# Mutants of a minibinder against shikimate kinase

The target is shikimate kinase from Eubacteriales.

Target sequence: MKNIVLIGFMGSGKSTVGCRLAHRLGYKFVDTDYEIEQVTGLTVAQIFAKHGVKRFRGEEALLVSKLMHQQDLVIATGGGLVLRPENVAMLQQNGVLIGLKASAQTICSRVRNKRTRPLLARGNLRENVERLLRERQAAYDVAEFSVDVDQLTPEEIVDIIYHYLKEKGYVR

Starting binder sequence: SEEELDIRLEDLITFIMIVMESNYGVSEKDAEKYAKMLDKMPKKELKKLREYIEANEEQRDELTLKLLIFLVKASE

Backbone model:
């Protein structure tokens, strides 16, 4: 059956939702950033700091080329992975891309900032995150189906995705 | 003003952590550690990071790489 590929901005819940969806499907869960760290023995921060952006993007492309030959995976992608059309094309060959969309408010509230009120994103921060999201919008529009995750629990999001996948016949 | 600067500095650090997590796969644990390190920097040095706010994607990549090199070394 097809791989299920979760795309979206940080704070959209890709890993939490992906892990739960994989458990529900009996699929293997893969987090692409985590896998790169396991293969290289370096944190993502260390890869960037010691080897640069080109090396990390190369590791992403290599991992994607491996994953496209596997099946029955739920894949949580790093936020920049889908910026390369080659990665998208490879994942689409045997996978369905599902978008998790979060508002700037949700993203800000998920980032730990003990000096900021948890329910309110201040104007400058929210506006800047909104700008960053707009810059990324085209990259995430490649998703076949997207879920607005604001005010939804992980279980509700998983239920929505699961029903979609069943309706399309992508999973049993 | 000093109050606007303090509020913007906290927001600036938060914004930088969002960029690091979203674009560079920095873990939540590492981002929390790096935010604490940035919070302790002299205000003079933190003000230089305001470039993040108006940076385009290419400029943010360059700034983020420089900052990650510093933070990784400082955390060893």
């Amino acid at each position: 059956m097809k791989n299920i590929v979760l795309i979206g901005f940080m704070g959209s819940g890709k890993s939490t939702v992906g892990c739960r969806l994989a458990h529900r499907l009996g699929y293997k869960f893969v987090d692409t950033d985590y896998e790169i760290e396991q293969v290289t023995g370096l944190t993502v921060a260390q890869i960037f700091a010691k080897h640069g952006v080109k090396r990390f993007r190369g590791e992403e492309a290599l991992l994607v080329s491996k994953l496209m030959h596997q099946q029955d995976l739920v894949i949580a992608t790093g936020g920049g992975l889908v910026l390369r059309p080659e990665n998208v094309a490879m994942l689409q060959q045997n996978g369905v891309l599902i978008g998790l969309k979060a508002s700037a408010q949700t993203i800000c509230s998920r980032v730990r900032n003990k000096r900021t009120r948890p329910l309110l994103a201040r104007g400058n921060l929210r506006e800047n995150v909104e700008r960053l999201l707009r810059e990324r919008q085209a990259a995430y529009d490649v998703a076949e189906f997207s879920v607005d995750v604001d005010q939804l629990t992980p279980e509700e999001i998983v239920d929505i995705i699961y029903h979609y996948l069943k309706e399309k016949g992508y999973v049993r | 003003s000093e109050e606007e600067l303090d509020i913007r500095l906290e927001d600036l650090i938060t914004f930088i952590m969002i960029v690091m997590e979203s674009n560079y796969g920095v873990s939540e644990k590492d981002a929390e550690k790096y935010a604490k390190m940035l919070d302790k920097m002299p205000k003079k040095e933190l003000k230089k990071l305001r470039e993040y706010i108006e940076a385009n994607e290419e400029q943010r990549d360059e700034l983020t790489l420089k900052l990650l090199i510093f933070l990784v070394k400082a955390s060893e």

Every structure here, and every gain, loss or lack of change, is estimated by computation rather than measured.

## 1. T14L

What happens when leucine replaces Thr14 in the binder's first helix?

The mutant is predicted to bind worse than the starting design, which remains the current lead. Threonine rests against target Val111 and Leu125, whereas leucine meets Cys108 and Arg112. The binder shifts, and its Arg60 loses a salt bridge to target Glu135. Leucine's branched end may fit poorly here.

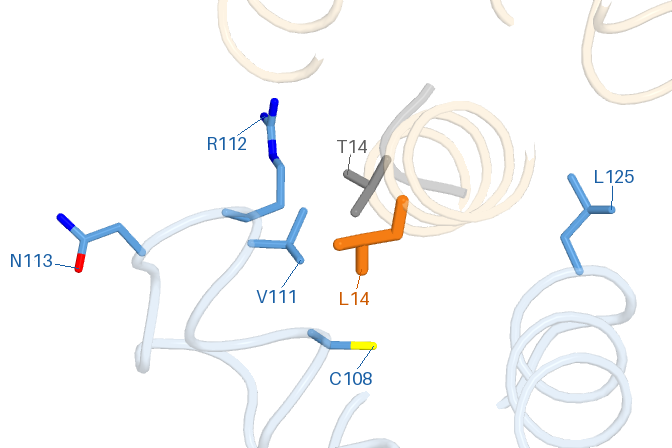
T14L near target Cys108, Val111, Arg112 and Leu125, with the old side chain gray, the new one orange and target residues blue. These views use one predicted model apiece and draw its polar contacts as dashes; the text goes by what most predictions agree on, which may be fewer bonds.

## 2. E57F

How does phenylalanine fare in place of Glu57, in a binder loop?

It is inferior by the score. Glutamate has no stable target contact, while the ring reaches target Asn128 and Arg131. However, the binder moves and its first helix loses packing against target Leu125 and Met10, which probably outweighs the gain.

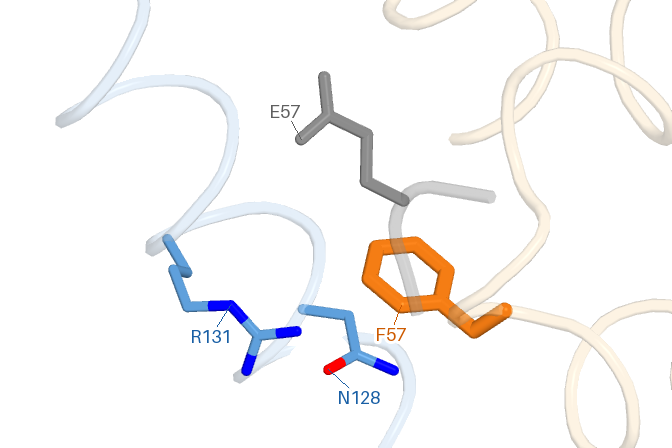
E57F beside target Asn128 and Arg131, with the old binder overlaid on the new pose.

## 3. L68F

What follows if Leu68, in the binder's fourth helix, becomes phenylalanine?

The mutation is predicted to destabilize the complex greatly. Leucine lies against target Ala45, and a rigid ring may be too bulky there. The mutant cannot be placed reliably on the target, so this explanation is tentative.

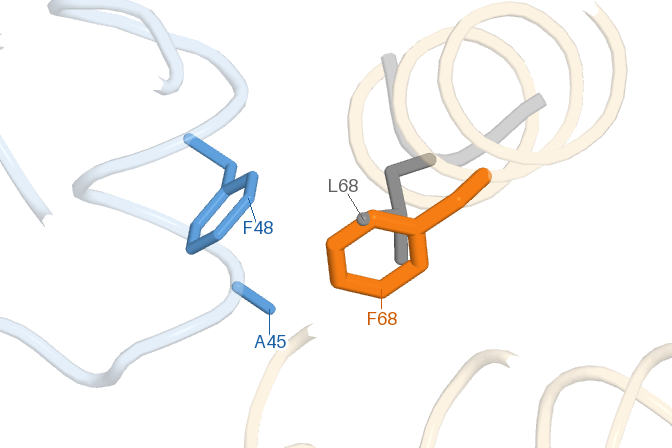
L68F with target Ala45 and Phe48.

## 4. S22E

What does glutamate do in place of Ser22, in the binder's first helix?

This mutant is predicted to bind better and becomes the current lead. Glutamate keeps serine's packing against target Phe9 and Met10, adding a salt bridge to Arg136 and hydrogen bonds to Tyr140 and the Met10 backbone. Its length and charge appear to suit these polar partners. Binder Glu57 also pairs with target Arg136.

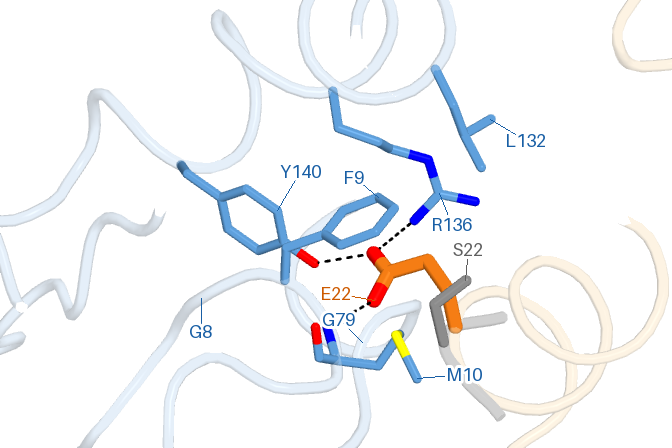
S22E among target Phe9, Met10, Arg136 and Tyr140.

## 5. E21Q

What if the neighboring binder residue, Glu21, becomes glutamine?

The result is superior by the score, so E21Q joins S22E in the current lead. Both side chains touch target Met10, a nonpolar neighbor that may prefer a neutral amide. Elsewhere, binder Glu22 gains a backbone hydrogen bond with target Gly80, and binder Glu10 regains a salt bridge to target Arg115.

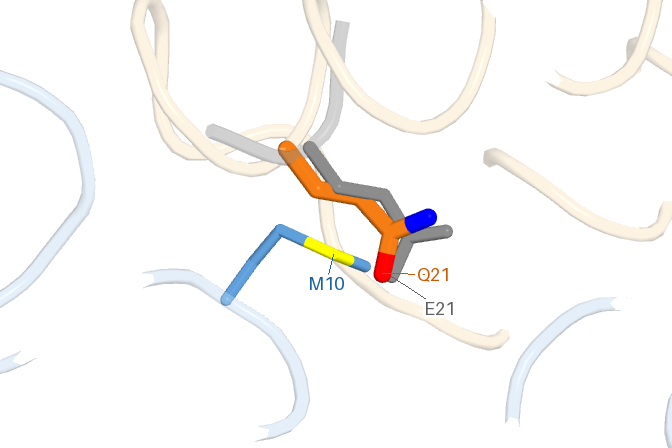
E21Q next to target Met10.

## 6. E22G

How does the complex respond when binder Glu22 becomes glycine?

It is predicted to be destabilized. Glycine's backbone forms a hydrogen bond to target Arg136, but glutamate's packing, salt bridge and hydrogen bonds disappear. The backbone alone seems unable to replace that network.

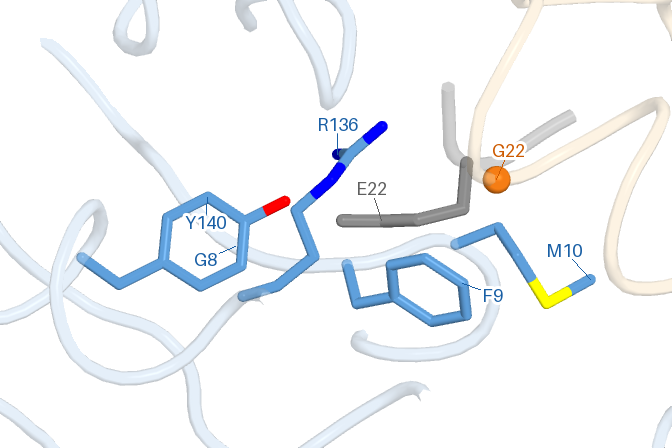
E22G with target Phe9, Met10, Arg136 and Tyr140.

## 7. Y34M

What comes of exchanging Tyr34, in the binder's second helix, for methionine?

Predicted binding is worse. Tyrosine leans on target Ala45, whereas methionine finds no lasting partner. A broad, rigid ring may cover that small side chain better than a flexible chain can.

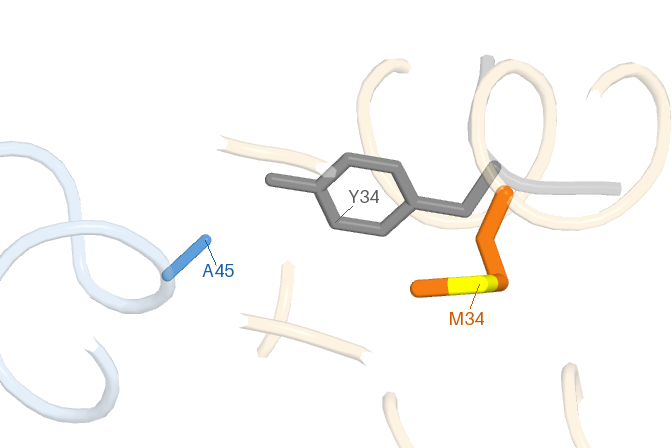
Y34M near target Ala45.

## 8. E10F

Where does a mutant rank with phenylalanine replacing Glu10 in the binder's first helix?

By the score, it is inferior to the current lead. The ring lies against target Arg115 and Arg117 but cannot form glutamate's salt bridge to Arg115. This positive patch seems to favor an opposite charge over extra packing.

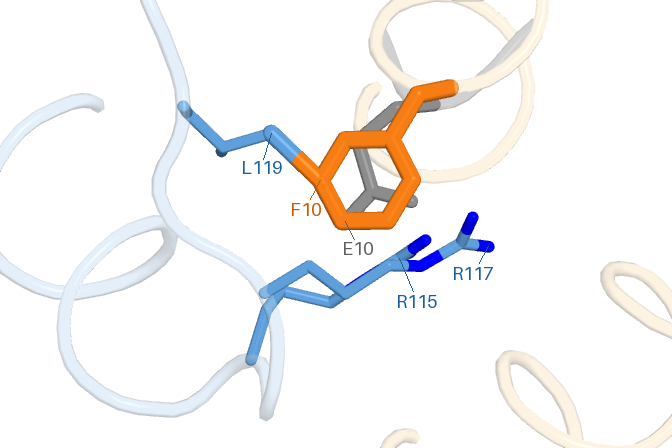
E10F alongside target Arg115, Arg117 and Leu119.

## 9. E28Q

What is the effect of turning Glu28, in the binder's second helix, into glutamine?

The mutant is predicted to bind worse. Glutamate forms a salt bridge with target Lys114, while glutamine only grazes Arg110 and Val111. Binder Asp11 also loses contact with target Gly123 and Asn124. Unlike E21Q, this mutation removes a paired charge, which likely explains the difference.

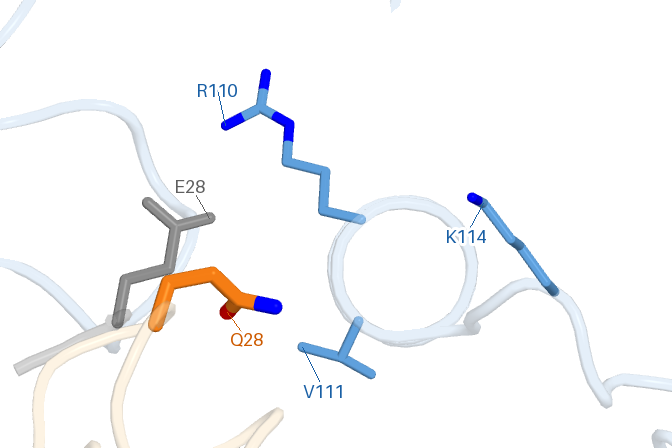
E28Q with target Arg110, Val111 and Lys114.

## 10. E76N

What happens if the binder's C-terminal Glu76 becomes asparagine?

Predicted binding is about the same, and the current lead stays. A salt bridge to target Lys50 disappears with nothing in its place. An ion pair at a chain end, probably mobile and exposed to water, may contribute little.

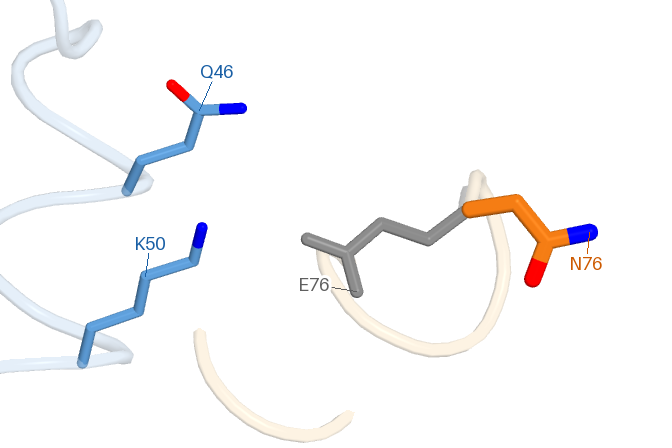
E76N near target Gln46 and Lys50.

## 11. V26I

How does isoleucine compare with Val26 in the loop after the binder's first helix?

The two are roughly level by the score, so valine is kept. Isoleucine turns a glancing contact with target Val44 and Ala45 into real packing. Meanwhile binder Asp11 loses its hold on target Gly123 and Asn124, perhaps cancelling the benefit.

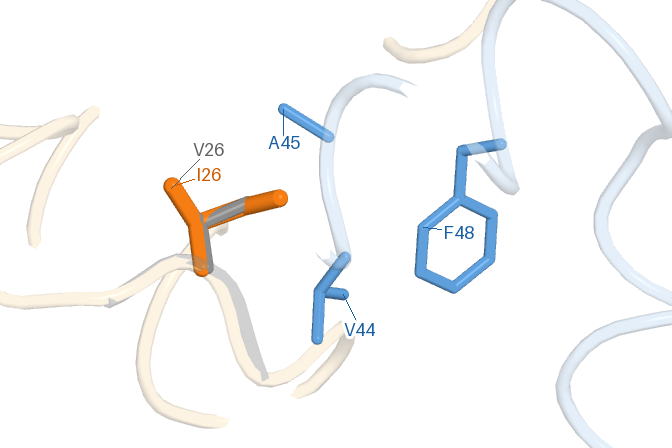
V26I beside target Val44, Ala45 and Phe48.

## 12. N23T

What results from placing threonine at Asn23, late in the binder's first helix?

The mutation is predicted to stabilize the complex and is carried forward with E21Q and S22E. Both residues form hydrogen bonds to target Arg136 and, through their backbone, Arg57, so the local contacts do not explain the gain. It may be indirect: binder Phe15 now meets target Val129, and binder Glu57 pairs with target Arg131.

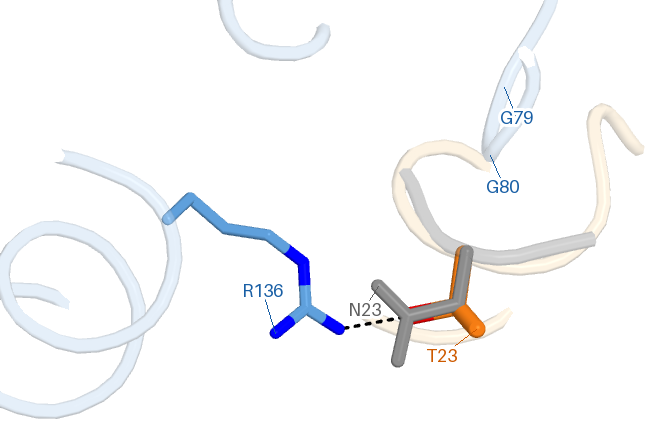
N23T with target Gly79, Gly80 and Arg136.

## 13. I18V

What if Ile18, in the binder's first helix, is shortened to valine?

Predicted stability is essentially unchanged, and the current lead keeps isoleucine. Either residue nestles against target Phe9, Met10 and Val111, suggesting that the smaller one still covers this hydrophobic patch adequately.

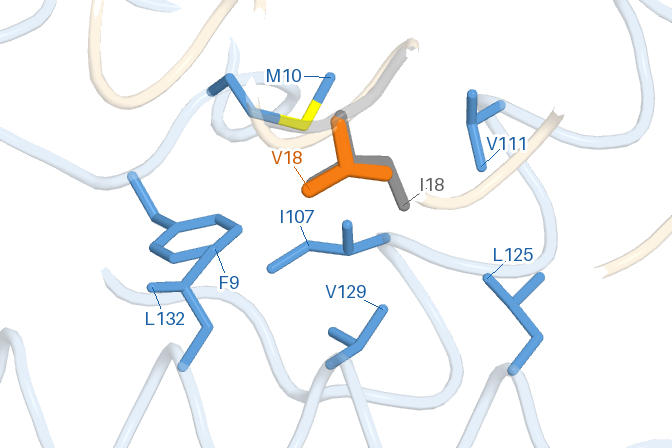
I18V among target Phe9, Met10 and Val111.

## 14. T14M

How does methionine fare in place of binder Thr14?

The mutant is predicted to bind about equally well and is not adopted. Methionine preserves contact with target Val111 and Leu125 and extends to Arg112 and Arg115, but binder Asp11 loses its salt bridge to target Arg112. Since methionine is tolerated, leucine's trouble here is more likely shape than size.

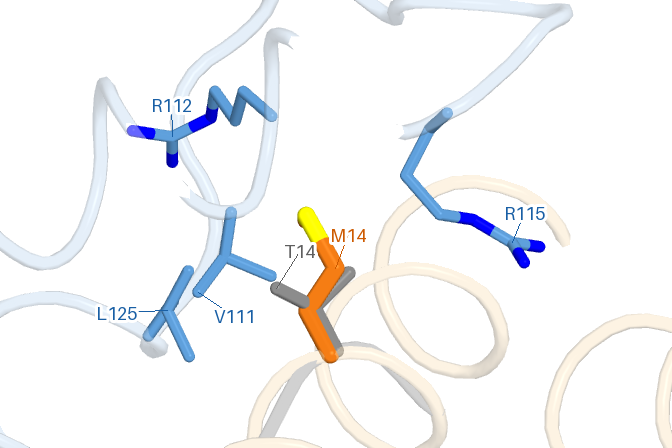
T14M with target Val111, Arg112, Arg115 and Leu125.

## 15. E22D

What does swapping binder Glu22 for aspartate do?

It is predicted to destabilize the complex. Aspartate retains the salt bridge to target Arg136 and the packing against Phe9 and Met10, but loses contact with Tyr140 and the hydrogen bond to the Met10 backbone. Reach apparently matters as well as charge.

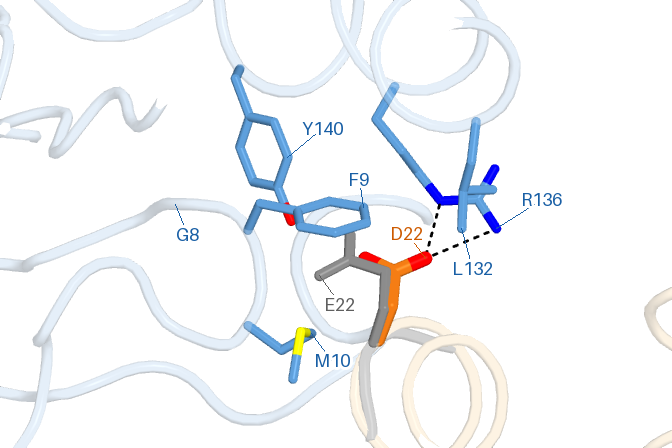
E22D amid target Phe9, Met10, Arg136 and Tyr140.

## 16. I13Y

What follows when tyrosine replaces Ile13 in the binder's first helix?

This mutant is far inferior by the score. Isoleucine only brushes target Arg115 and tyrosine has no persistent partner, so direct contacts explain little. Binder Phe15, Met17 and Glu22 lose packing against target Leu132, Val111 and Tyr140, respectively, hinting that the ring disturbs how the helix sits.

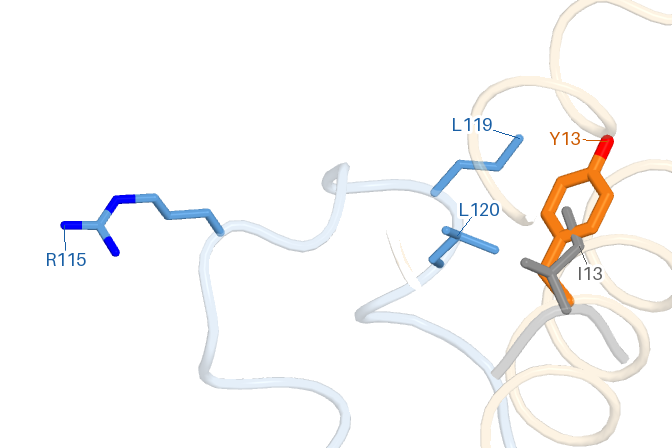
I13Y near target Arg115, Leu119 and Leu120.

## 17. D61T

What is the outcome of changing Asp61, in the binder's fourth helix, to threonine?

The mutant is predicted to bind much worse. Aspartate forms a salt bridge with target Arg136, whereas neutral threonine makes no regular target contact. Binder Asp11 also loses contacts with target Gly123, Asn124 and Leu125, so the cost may extend beyond the missing charge pair.

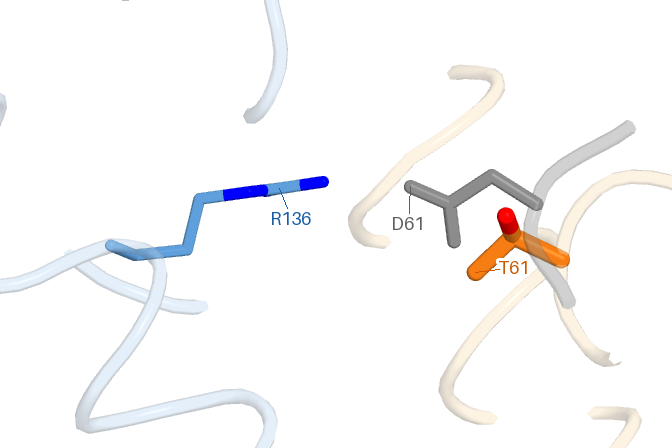
D61T beside target Arg136.

## What the predictions favor

The best design overall carries E21Q, S22E and N23T. It is predicted to bind far better than the start, with a confidently modelled interface.

Final binder sequence: SEEELDIRLEDLITFIMIVMQETYGVSEKDAEKYAKMLDKMPKKELKKLREYIEANEEQRDELTLKLLIFLVKASE

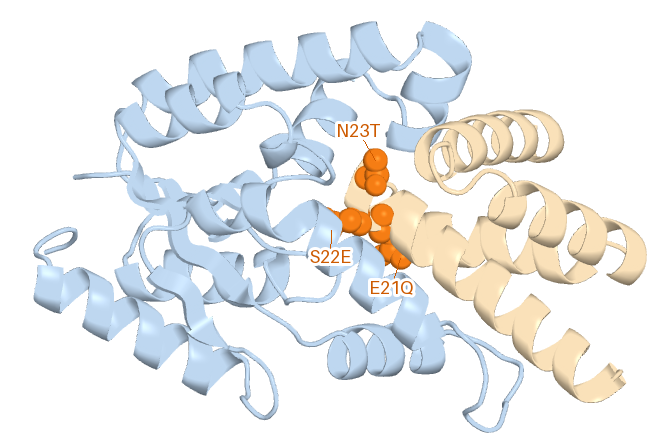
The final complex, with the target pale blue, the binder pale orange and side chains that differ from the start as orange spheres.

The binder's first helix carries much of the modelled interface. The predictions favor glutamate at position 22, long enough to link target Arg136, Tyr140 and the Met10 backbone, flanked by binder Gln21 and Thr23. Against the target's hydrophobic surface, they accept isoleucine or valine at binder position 18 and threonine or methionine at 14.

They also favor acidic residues at binder positions 10, 28 and 61, opposite target Arg115, Lys114 and Arg136, and keeping binder Tyr34 and Leu68 against target Ala45. The charge at binder position 76 appears dispensable. The binder changes to avoid are neutralizing those three acids, shortening Glu22, placing leucine at 14 or methionine at 34, and introducing aromatic bulk at 57 or, especially, at 13 or 68.